Biochemist: The target is a YtkA-like domain-containing protein from Gemmatimonadota: MNPHGRMATLLLLSTLFAGGCRGEMETGDPGLILDLAISPTPPAVGQARLIISLEDSAGAPVDGAEILVEGNMSHAGMAPVVDTALAEGPGRYGIADFRFTMAGDWVLTLRATLPDGRWVQAGKATNVVGDMGGGR

The starting nanobody, numbered sequentially along its chain, is: DVQLQASGGGSVQAGGSLRLSCVASQNLSSDTDVGWYRQVPGSQRERVALISSLKIYYAGSVEGRFTISRDNAKNSIYLQMNNLKPEDSAVYYCRAKHGNTYWGQGTQVTVSS

Co-folded model of the target and the binder:
Amino acid sequence: MNPHGRMATLLLLSTLFAGGCRGEMETGDPGLILDLAISPTPPAVGQARLIISLEDSAGAPVDGAEILVEGNMSHAGMAPVVDTALAEGPGRYGIADFRFTMAGDWVLTLRATLPDGRWVQAGKATNVVGDMGGGR
Amino acid sequence: DVQLQASGGGSVQAGGSLRLSCVASQNLSSDTDVGWYRQVPGSQRERVALISSLKIYYAGSVEGRFTISRDNAKNSIYLQMNNLKPEDSAVYYCRAKHGNTYWGQGTQVTVSS
């Protein structure tokens, strides 16, 4: 048990960077709000519809965004599912056929980018149900 | 068609508290975006607080003073407003959004100095 008292200096540096680099800086323009609805609720393995909205601070629709959605499992070793939403109306975007490939805990990351360079990013955790397990 | 009924507004001295309530006529799914907006006559409506599927948001001017909550069993949305300031005087509107957007009729909050 010889290595005692190491990494204290590194922990201080990590704390400073973590404090200054909280996810608030990674979310983009605070005047833009993404929202996501998933159908069905809860989602299951297979097809789901993603309904996405983008609004300004007044709750008015924001058009013209490119919206990328990336789905990852909480577990390592699975390739992400990536898709781009299509415009469906004022401030409304959708993915009609987003595919959840496995049951379990997922994180969906949405990134909207506007032609003028404004952007916003948000994440959602969701549980994806499978077949009724345990039956034979 | 969802109807939202907001209540709980009134007059209060600066530093006081109010609790706004908003009752939906139908069940709101857990994925429904629910929020409170406010408007002063002649100004644009502004988001005050929001529970979305992605995050809980507060306007910077109310953070630490206001708390949004929901009770899905009662189809209700709440805004607890503490340490009220004259600048908080406005009509407050609740909103529910899941594809379609539904607005309440509003409730007046008046904060006197």

Structural biologist: Every structure and binding change here is a computational prediction rather than an observation.

Biochemist: What do Arg95Lys and Lys97His do in the nanobody's CDR3?

Structural biologist: Predicted affinity falls sharply, and no reliable pose emerges. In the parent, Arg95 and Lys97 form salt bridges with target Glu55, and Lys97 hydrogen-bonds to target Ser53. Lysine has less reach than arginine and histidine is mostly neutral, so the pairing with Glu55 probably suffers.

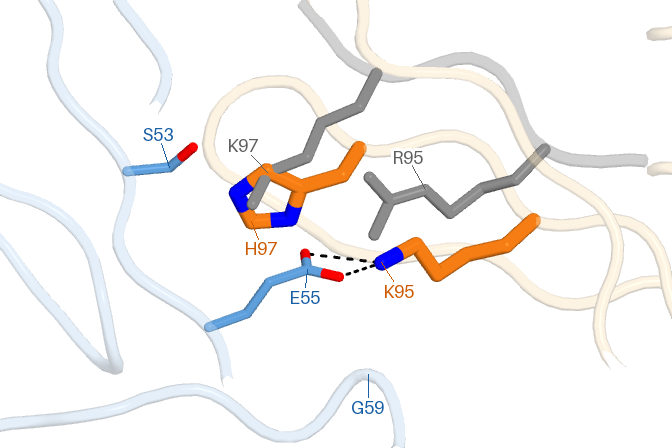
Arg95Lys and Lys97His near target Ser53 and Glu55, with old side chains gray, new ones orange and target residues blue. These views use one predicted model apiece and draw its polar contacts as dashes; only those that persist from model to model count as bonds in the text.

Biochemist: What about Asp31Tyr and Asp33Tyr in CDR1, with Arg95Asp?

Structural biologist: This mutant ranks far lower, with no dependable pose. Replacing Asp33 removes a like charge beside target Asp35, but Arg95Asp turns the partner of target Glu55 into an acid. Repulsion is plausible, though the bulky tyrosines may contribute.

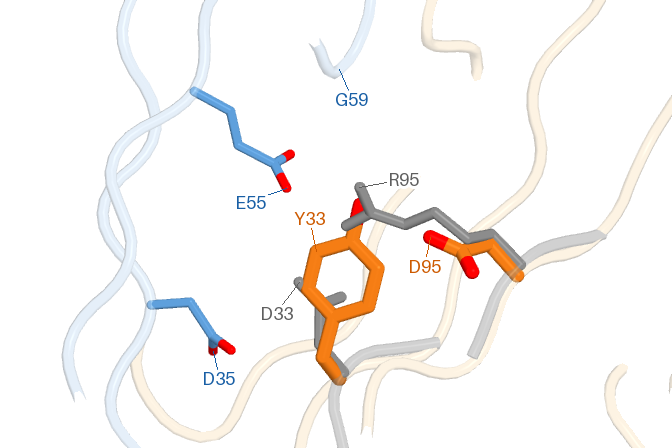
Asp33Tyr and Arg95Asp laid onto the parent's pose, near target Asp35 and Glu55.

Biochemist: And Asp33Gln, Ser53Asn in CDR2 and Gly99Tyr in CDR3?

Structural biologist: Predicted affinity rises, making this the new parent. Neutral Gln33 hydrogen-bonds to target Asp35, which the aspartate probably repelled. Asn53 keeps the serine's bond to the target Leu36 backbone and adds bonds to target Asp35 and Lys124. Tyr99 rests against target Ile51, where glycine made no lasting contact. Any of these could help.

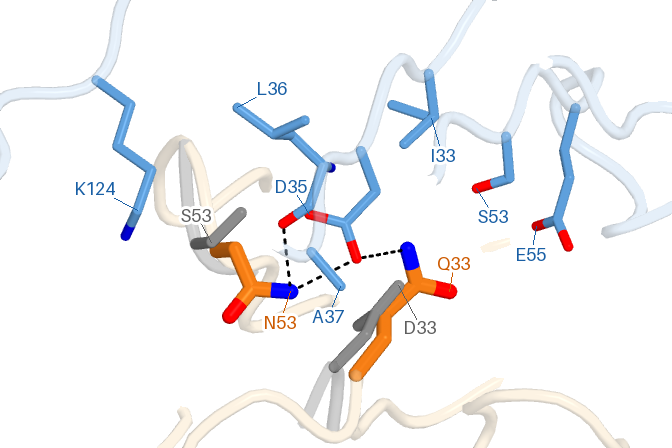
Ser53Asn and Asp33Gln with target Asp35, Leu36 and Lys124.

Biochemist: How do Ser30Glu and Leu54Thr fare?

Structural biologist: They come out ahead in the prediction and are carried forward. Leu54 lay against target Leu34, Asp35, Ala122 and Lys124. The smaller, polar Thr54 hydrogen-bonds to the target Leu34 backbone, while its own backbone bonds to target Asp35. Position 30 has no stable contact either way, so threonine is the likelier cause.

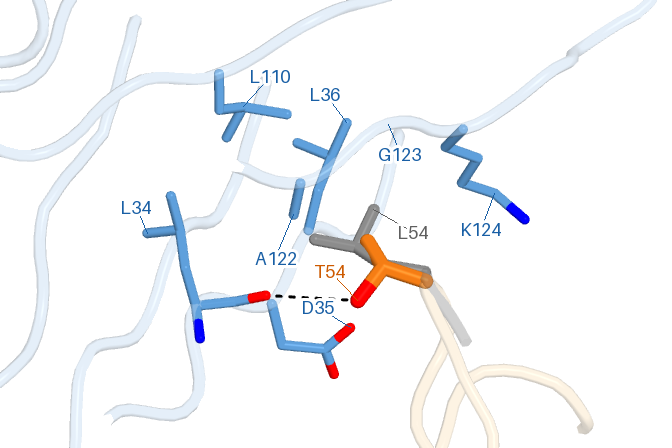
Leu54Thr with target Leu34, Asp35, Ala122 and Gly123.

Biochemist: What happens with Ser52Gly, Asn53Ser and Tyr57Phe, all in CDR2?

Structural biologist: The mutant is predicted to bind more weakly. Gly52 only grazes target Asp35, where serine sat snugly, and the nanobody's Ser53 lacks the parent's backbone bond to target Lys124. Phe57 still meets target Ile33, but nanobody Leu50 no longer does. The loop may simply fit less closely.

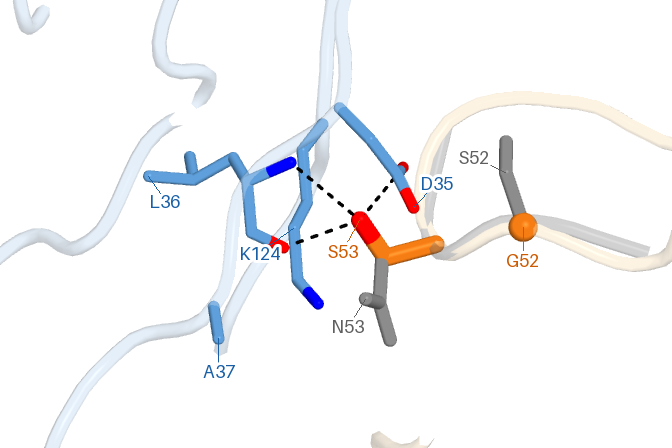
Asn53Ser and Ser52Gly near target Asp35, Leu36 and Lys124.

Biochemist: And Ser52Gly paired with Gln33Asn?

Structural biologist: Predicted affinity decreases. The shorter Asn33 still hydrogen-bonds to target Asp35, while Gly52 gives up most of the serine's contact with it. Shrinking both side chains may leave that acid less well supported.

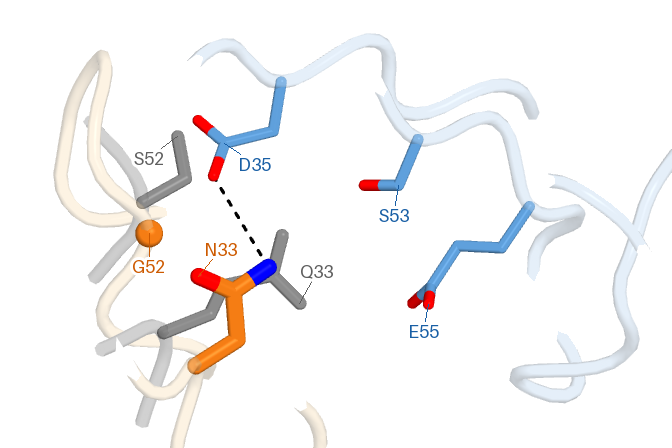
Gln33Asn and Ser52Gly near target Asp35.

Biochemist: What if Gln33Asn comes with Val34Ile, its neighbor in CDR1?

Structural biologist: Predicted affinity is essentially unchanged, so the parent stays. Asn33 now only brushes target Asp35, and neither valine nor isoleucine at 34 holds a target contact. The glutamine's hydrogen bond seems dispensable in this combination.

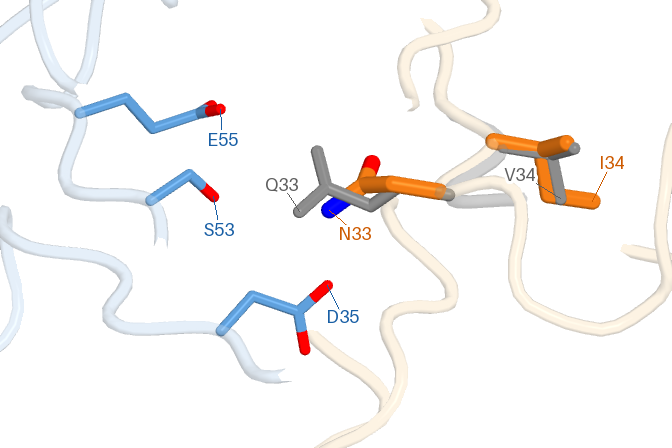
Gln33Asn and Val34Ile near target Asp35.

Biochemist: How about Asp31Leu, Asn53Arg and Lys97Gln?

Structural biologist: They come out far behind in the prediction, without a credible pose. The parent's Asp31 touches target Ala37, and Asn53 fits closely against target Asp35, Leu36 and Lys124. Arginine may be too long there and could repel that lysine, while Gln97 cannot form a salt bridge with target Glu55.

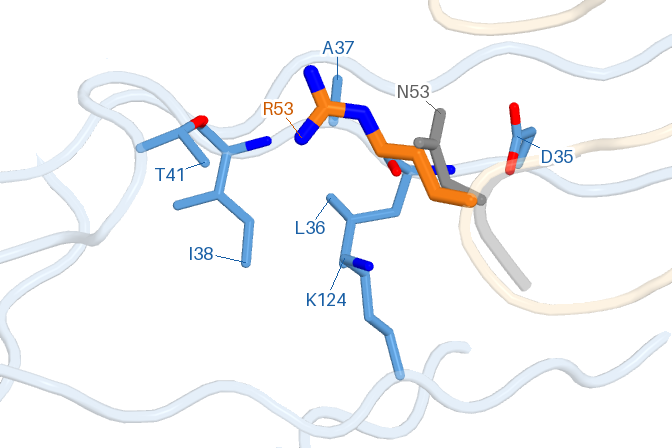
Asn53Arg laid onto the parent's pose, near target Asp35, Leu36 and Lys124.

Biochemist: What do Asn53Asp and Tyr99Gly give?

Structural biologist: A large fall in predicted affinity. The pose shifts, leaving Asp53 in only faint contact with target Lys124, and Gly99 loses the tyrosine's contact with target Ile51. Aspartate resembles asparagine in shape, but its side chain cannot donate a hydrogen bond and probably repels target Asp35.

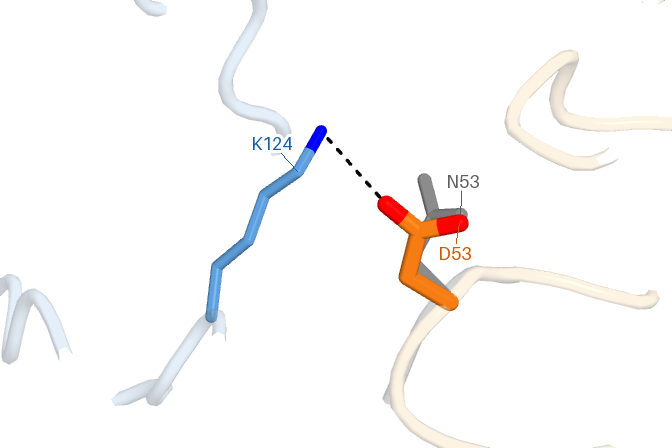
Asn53Asp near target Lys124, with the parent laid onto the mutant's pose.

Biochemist: And Ser52Arg with Tyr57Phe?

Structural biologist: That ranks much lower. Arg52 gains a salt bridge with target Asp35 but sits near the like charge of target Lys124. The nanobody moves, Phe57 leaves target Ile33, and framework Arg47 loses its backbone bond to target Ser57. An attractive charge pair apparently cannot make up for the disturbed fit.

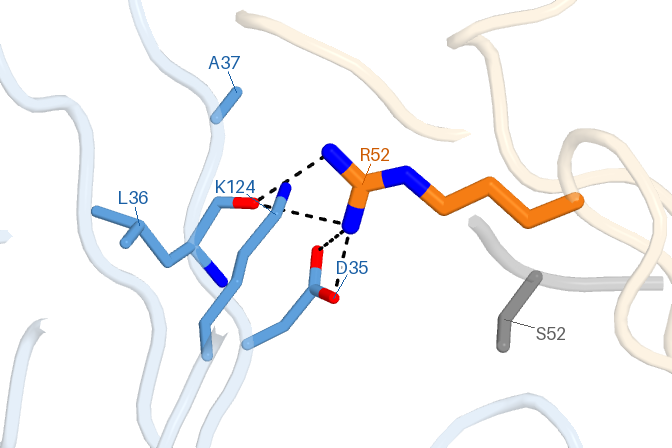
Ser52Arg near target Asp35, Leu36 and Lys124, with the parent laid onto the mutant's pose.

Biochemist: What about Ser52Arg alongside Arg95Asn and Lys97Ser?

Structural biologist: Predicted affinity decreases steeply, and the pose is uncertain. The positive charges that paired with target Glu55 are gone, and a long arginine replaces the small serine beside target Asp35. Either could be responsible.

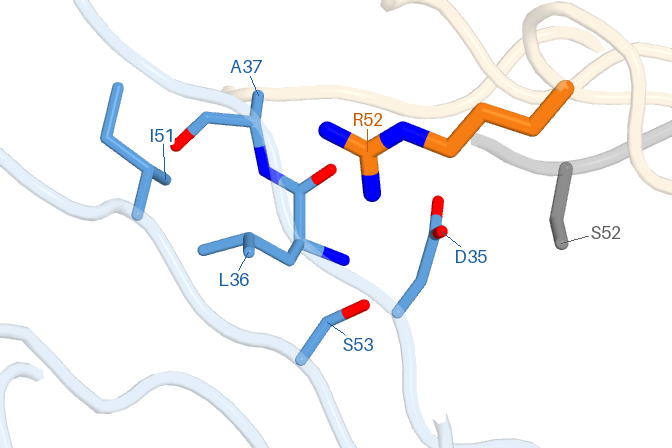
Ser52Arg laid onto the parent's pose, near target Asp35, Leu36 and Ala37.

Biochemist: How does the mutant with Asp31Phe and Thr54Gln do?

Structural biologist: It is predicted to bind far more weakly. Phe31 loses the aspartate's contact with target Ala37, and Gln54 keeps none of the threonine's contacts with target Leu34, Asp35, Ala122 or Gly123. Neighboring Asn53 also loses its side-chain bond to target Asp35. Glutamine is polar but may be too long for this spot.

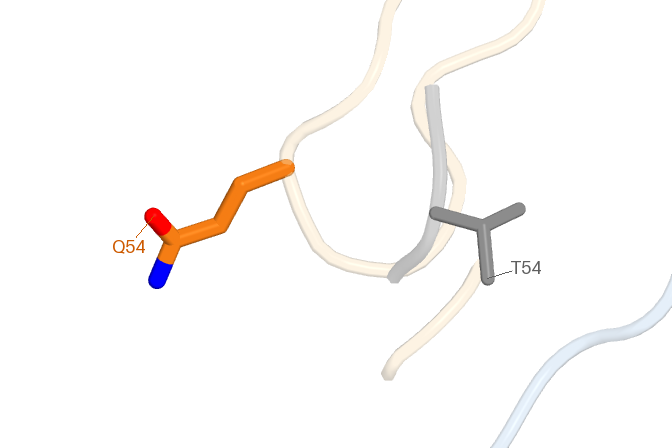
Thr54Gln with the parent laid onto the mutant's pose, and no target residue near enough to draw.

Biochemist: What comes of combining Val34Ile and Ser52Gly?

Structural biologist: Predicted affinity increases, and this becomes the parent. The contacts don't explain it: Ile34, like valine, has no lasting target contact, and Gly52 hardly reaches target Asp35. Neither mutation gave a gain in its earlier combinations, so context seems to matter.

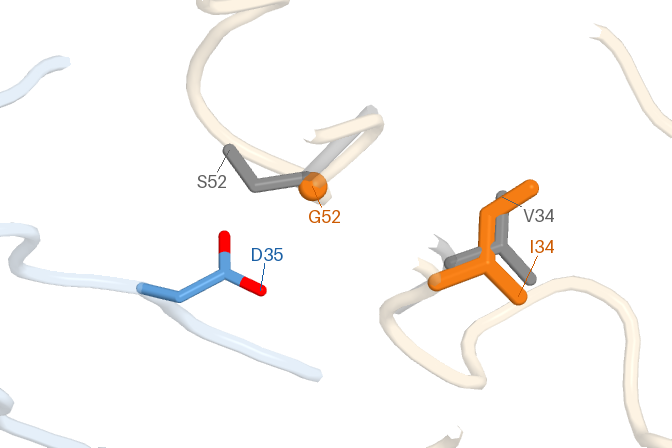
Ser52Gly and Val34Ile near target Asp35.

Biochemist: And Ser29Pro in CDR1 with Thr54Leu?

Structural biologist: The mutant ranks far lower. Leu54 touches target Leu34, Leu36, Ala122 and Lys124, but lacks the hydroxyl that let threonine bond to the target's Leu34 backbone and Asp35. Hydrogen bonding seems to count for more than greasy surface here. Position 29 stays off the target, though proline could reshape its loop.

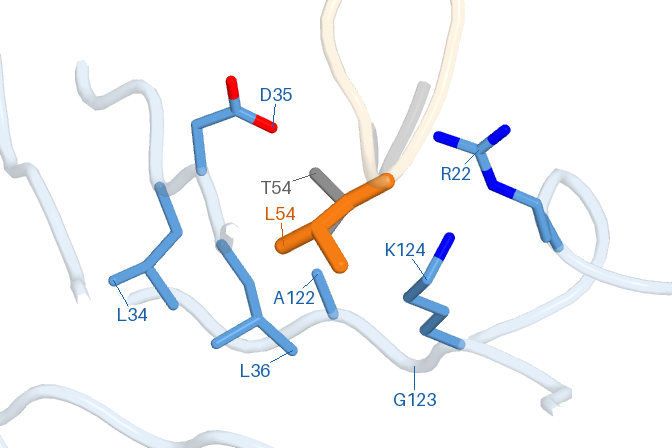
Thr54Leu with target Leu34, Asp35, Leu36, Ala122 and Lys124.

Biochemist: What do Ser29Thr, Gln33Asn and, in CDR3, His98Lys do?

Structural biologist: This mutant is predicted to bind more tightly and takes over as parent. Asn33 keeps the hydrogen bond to target Asp35, and Thr29 makes no steady contact. Lys98 skims target Ala37, Ile51 and Arg92, where histidine skimmed only Ile51. Nearby, Lys97 regains a bond to target Ser53 and framework Trp103 meets target Gly59, so the benefit may be indirect.

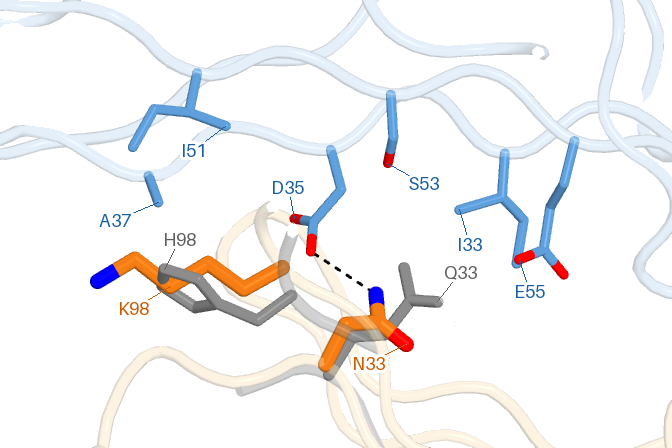
Gln33Asn and His98Lys near target Asp35, Ala37 and Ile51.

Biochemist: How about Ile34Val, Asn53Ser and Thr54Leu?

Structural biologist: Predicted affinity falls a long way. Val34 remains clear of the target. The nanobody's Ser53 keeps the asparagine's hydrogen bonds but not its packing against target Asp35, Leu36 and Lys124, and Leu54 forfeits the threonine's hydrogen bonds. Framework Tyr37 and Arg47 also let go of target Glu55, suggesting that the disturbance spreads beyond CDR2.

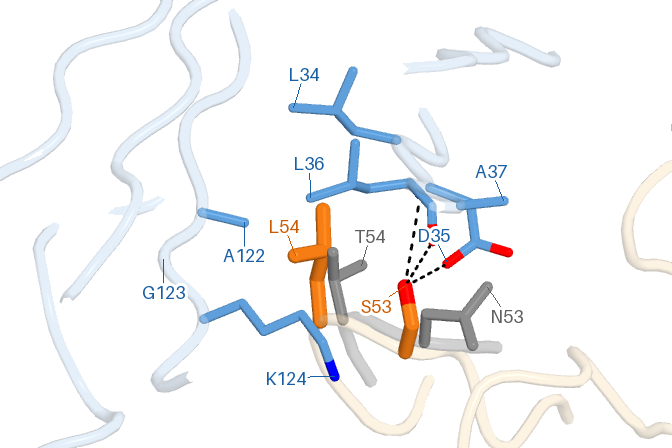
Thr54Leu and Asn53Ser with target Leu34, Asp35, Leu36 and Lys124.

Biochemist: And Tyr57Asn with Tyr99Met?

Structural biologist: They come out far behind in the prediction. Tyr57 lay against target Ile33, which asparagine scarcely reaches. Tyr99 covered target Arg49 and Ile51 and bonded through its backbone to target Arg92, while methionine only grazes Arg92. The framework again loses its links to target Glu55. Broad aromatic rings probably suit these surfaces better.

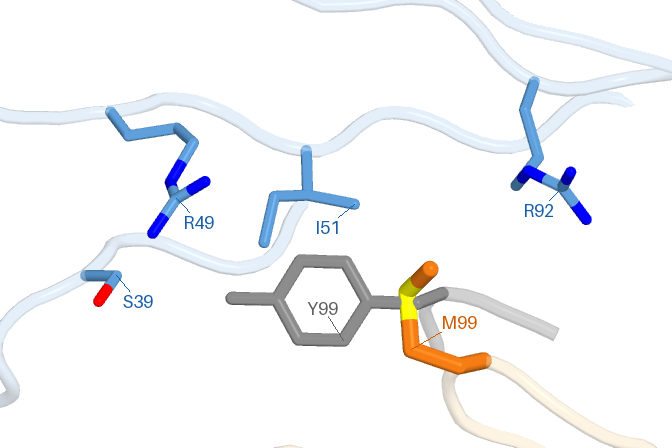
Tyr99Met near target Arg49, Ile51 and Arg92.

Biochemist: Which design is best overall?

Structural biologist: The one carrying Ser29Thr, Ser30Glu, Asp33Asn, Val34Ile, Ser52Gly, Ser53Asn, Leu54Thr, His98Lys and Gly99Tyr. It ranks far higher than the start, with a confidently predicted interface.

Its sequence is: DVQLQASGGGSVQAGGSLRLSCVASQNLTEDTNIGWYRQVPGSQRERVALIGNTKIYYAGSVEGRFTISRDNAKNSIYLQMNNLKPEDSAVYYCRAKKYNTYWGQGTQVTVSS

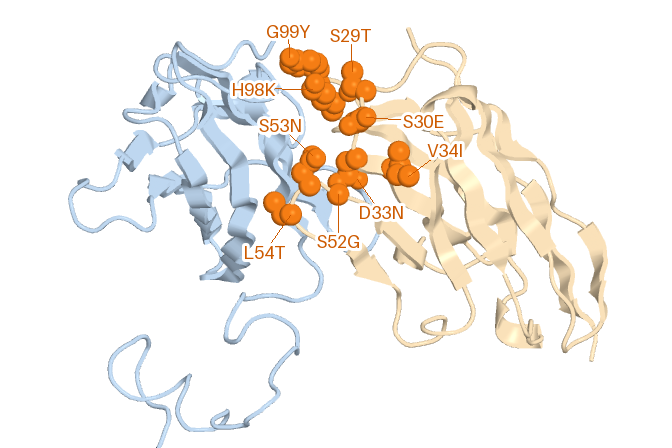
The final complex, with the target pale blue, the nanobody pale orange and side chains that differ from the start as orange spheres.

Biochemist: So what does this target want from a binder?

Structural biologist: The predictions favor compact, neutral hydrogen-bonding side chains around target Asp35 and the strand backbone beside it: an amide at nanobody position 33, asparagine at 53 and threonine at 54. Position 52 does best small, with the choice of serine or glycine depending on context.

They also favor positive charge at target Glu55, supplied by the nanobody's Arg95, Lys97 and Arg47. Nanobody Tyr57 covers target Ile33, Tyr99 covers target Arg49 and Ile51, and framework Tyr37, Gln44, Arg45, Arg47 and Trp103 hold the target's loop from Ser57 to Gly59.

They disfavor acids facing target Asp35 or Glu55, arginine at nanobody 52 or 53, leucine or glutamine at 54, and loss of the tyrosines or of the charges at 95 and 97. Every mutant combines mutations, so these preferences are inferred from patterns rather than from isolated changes.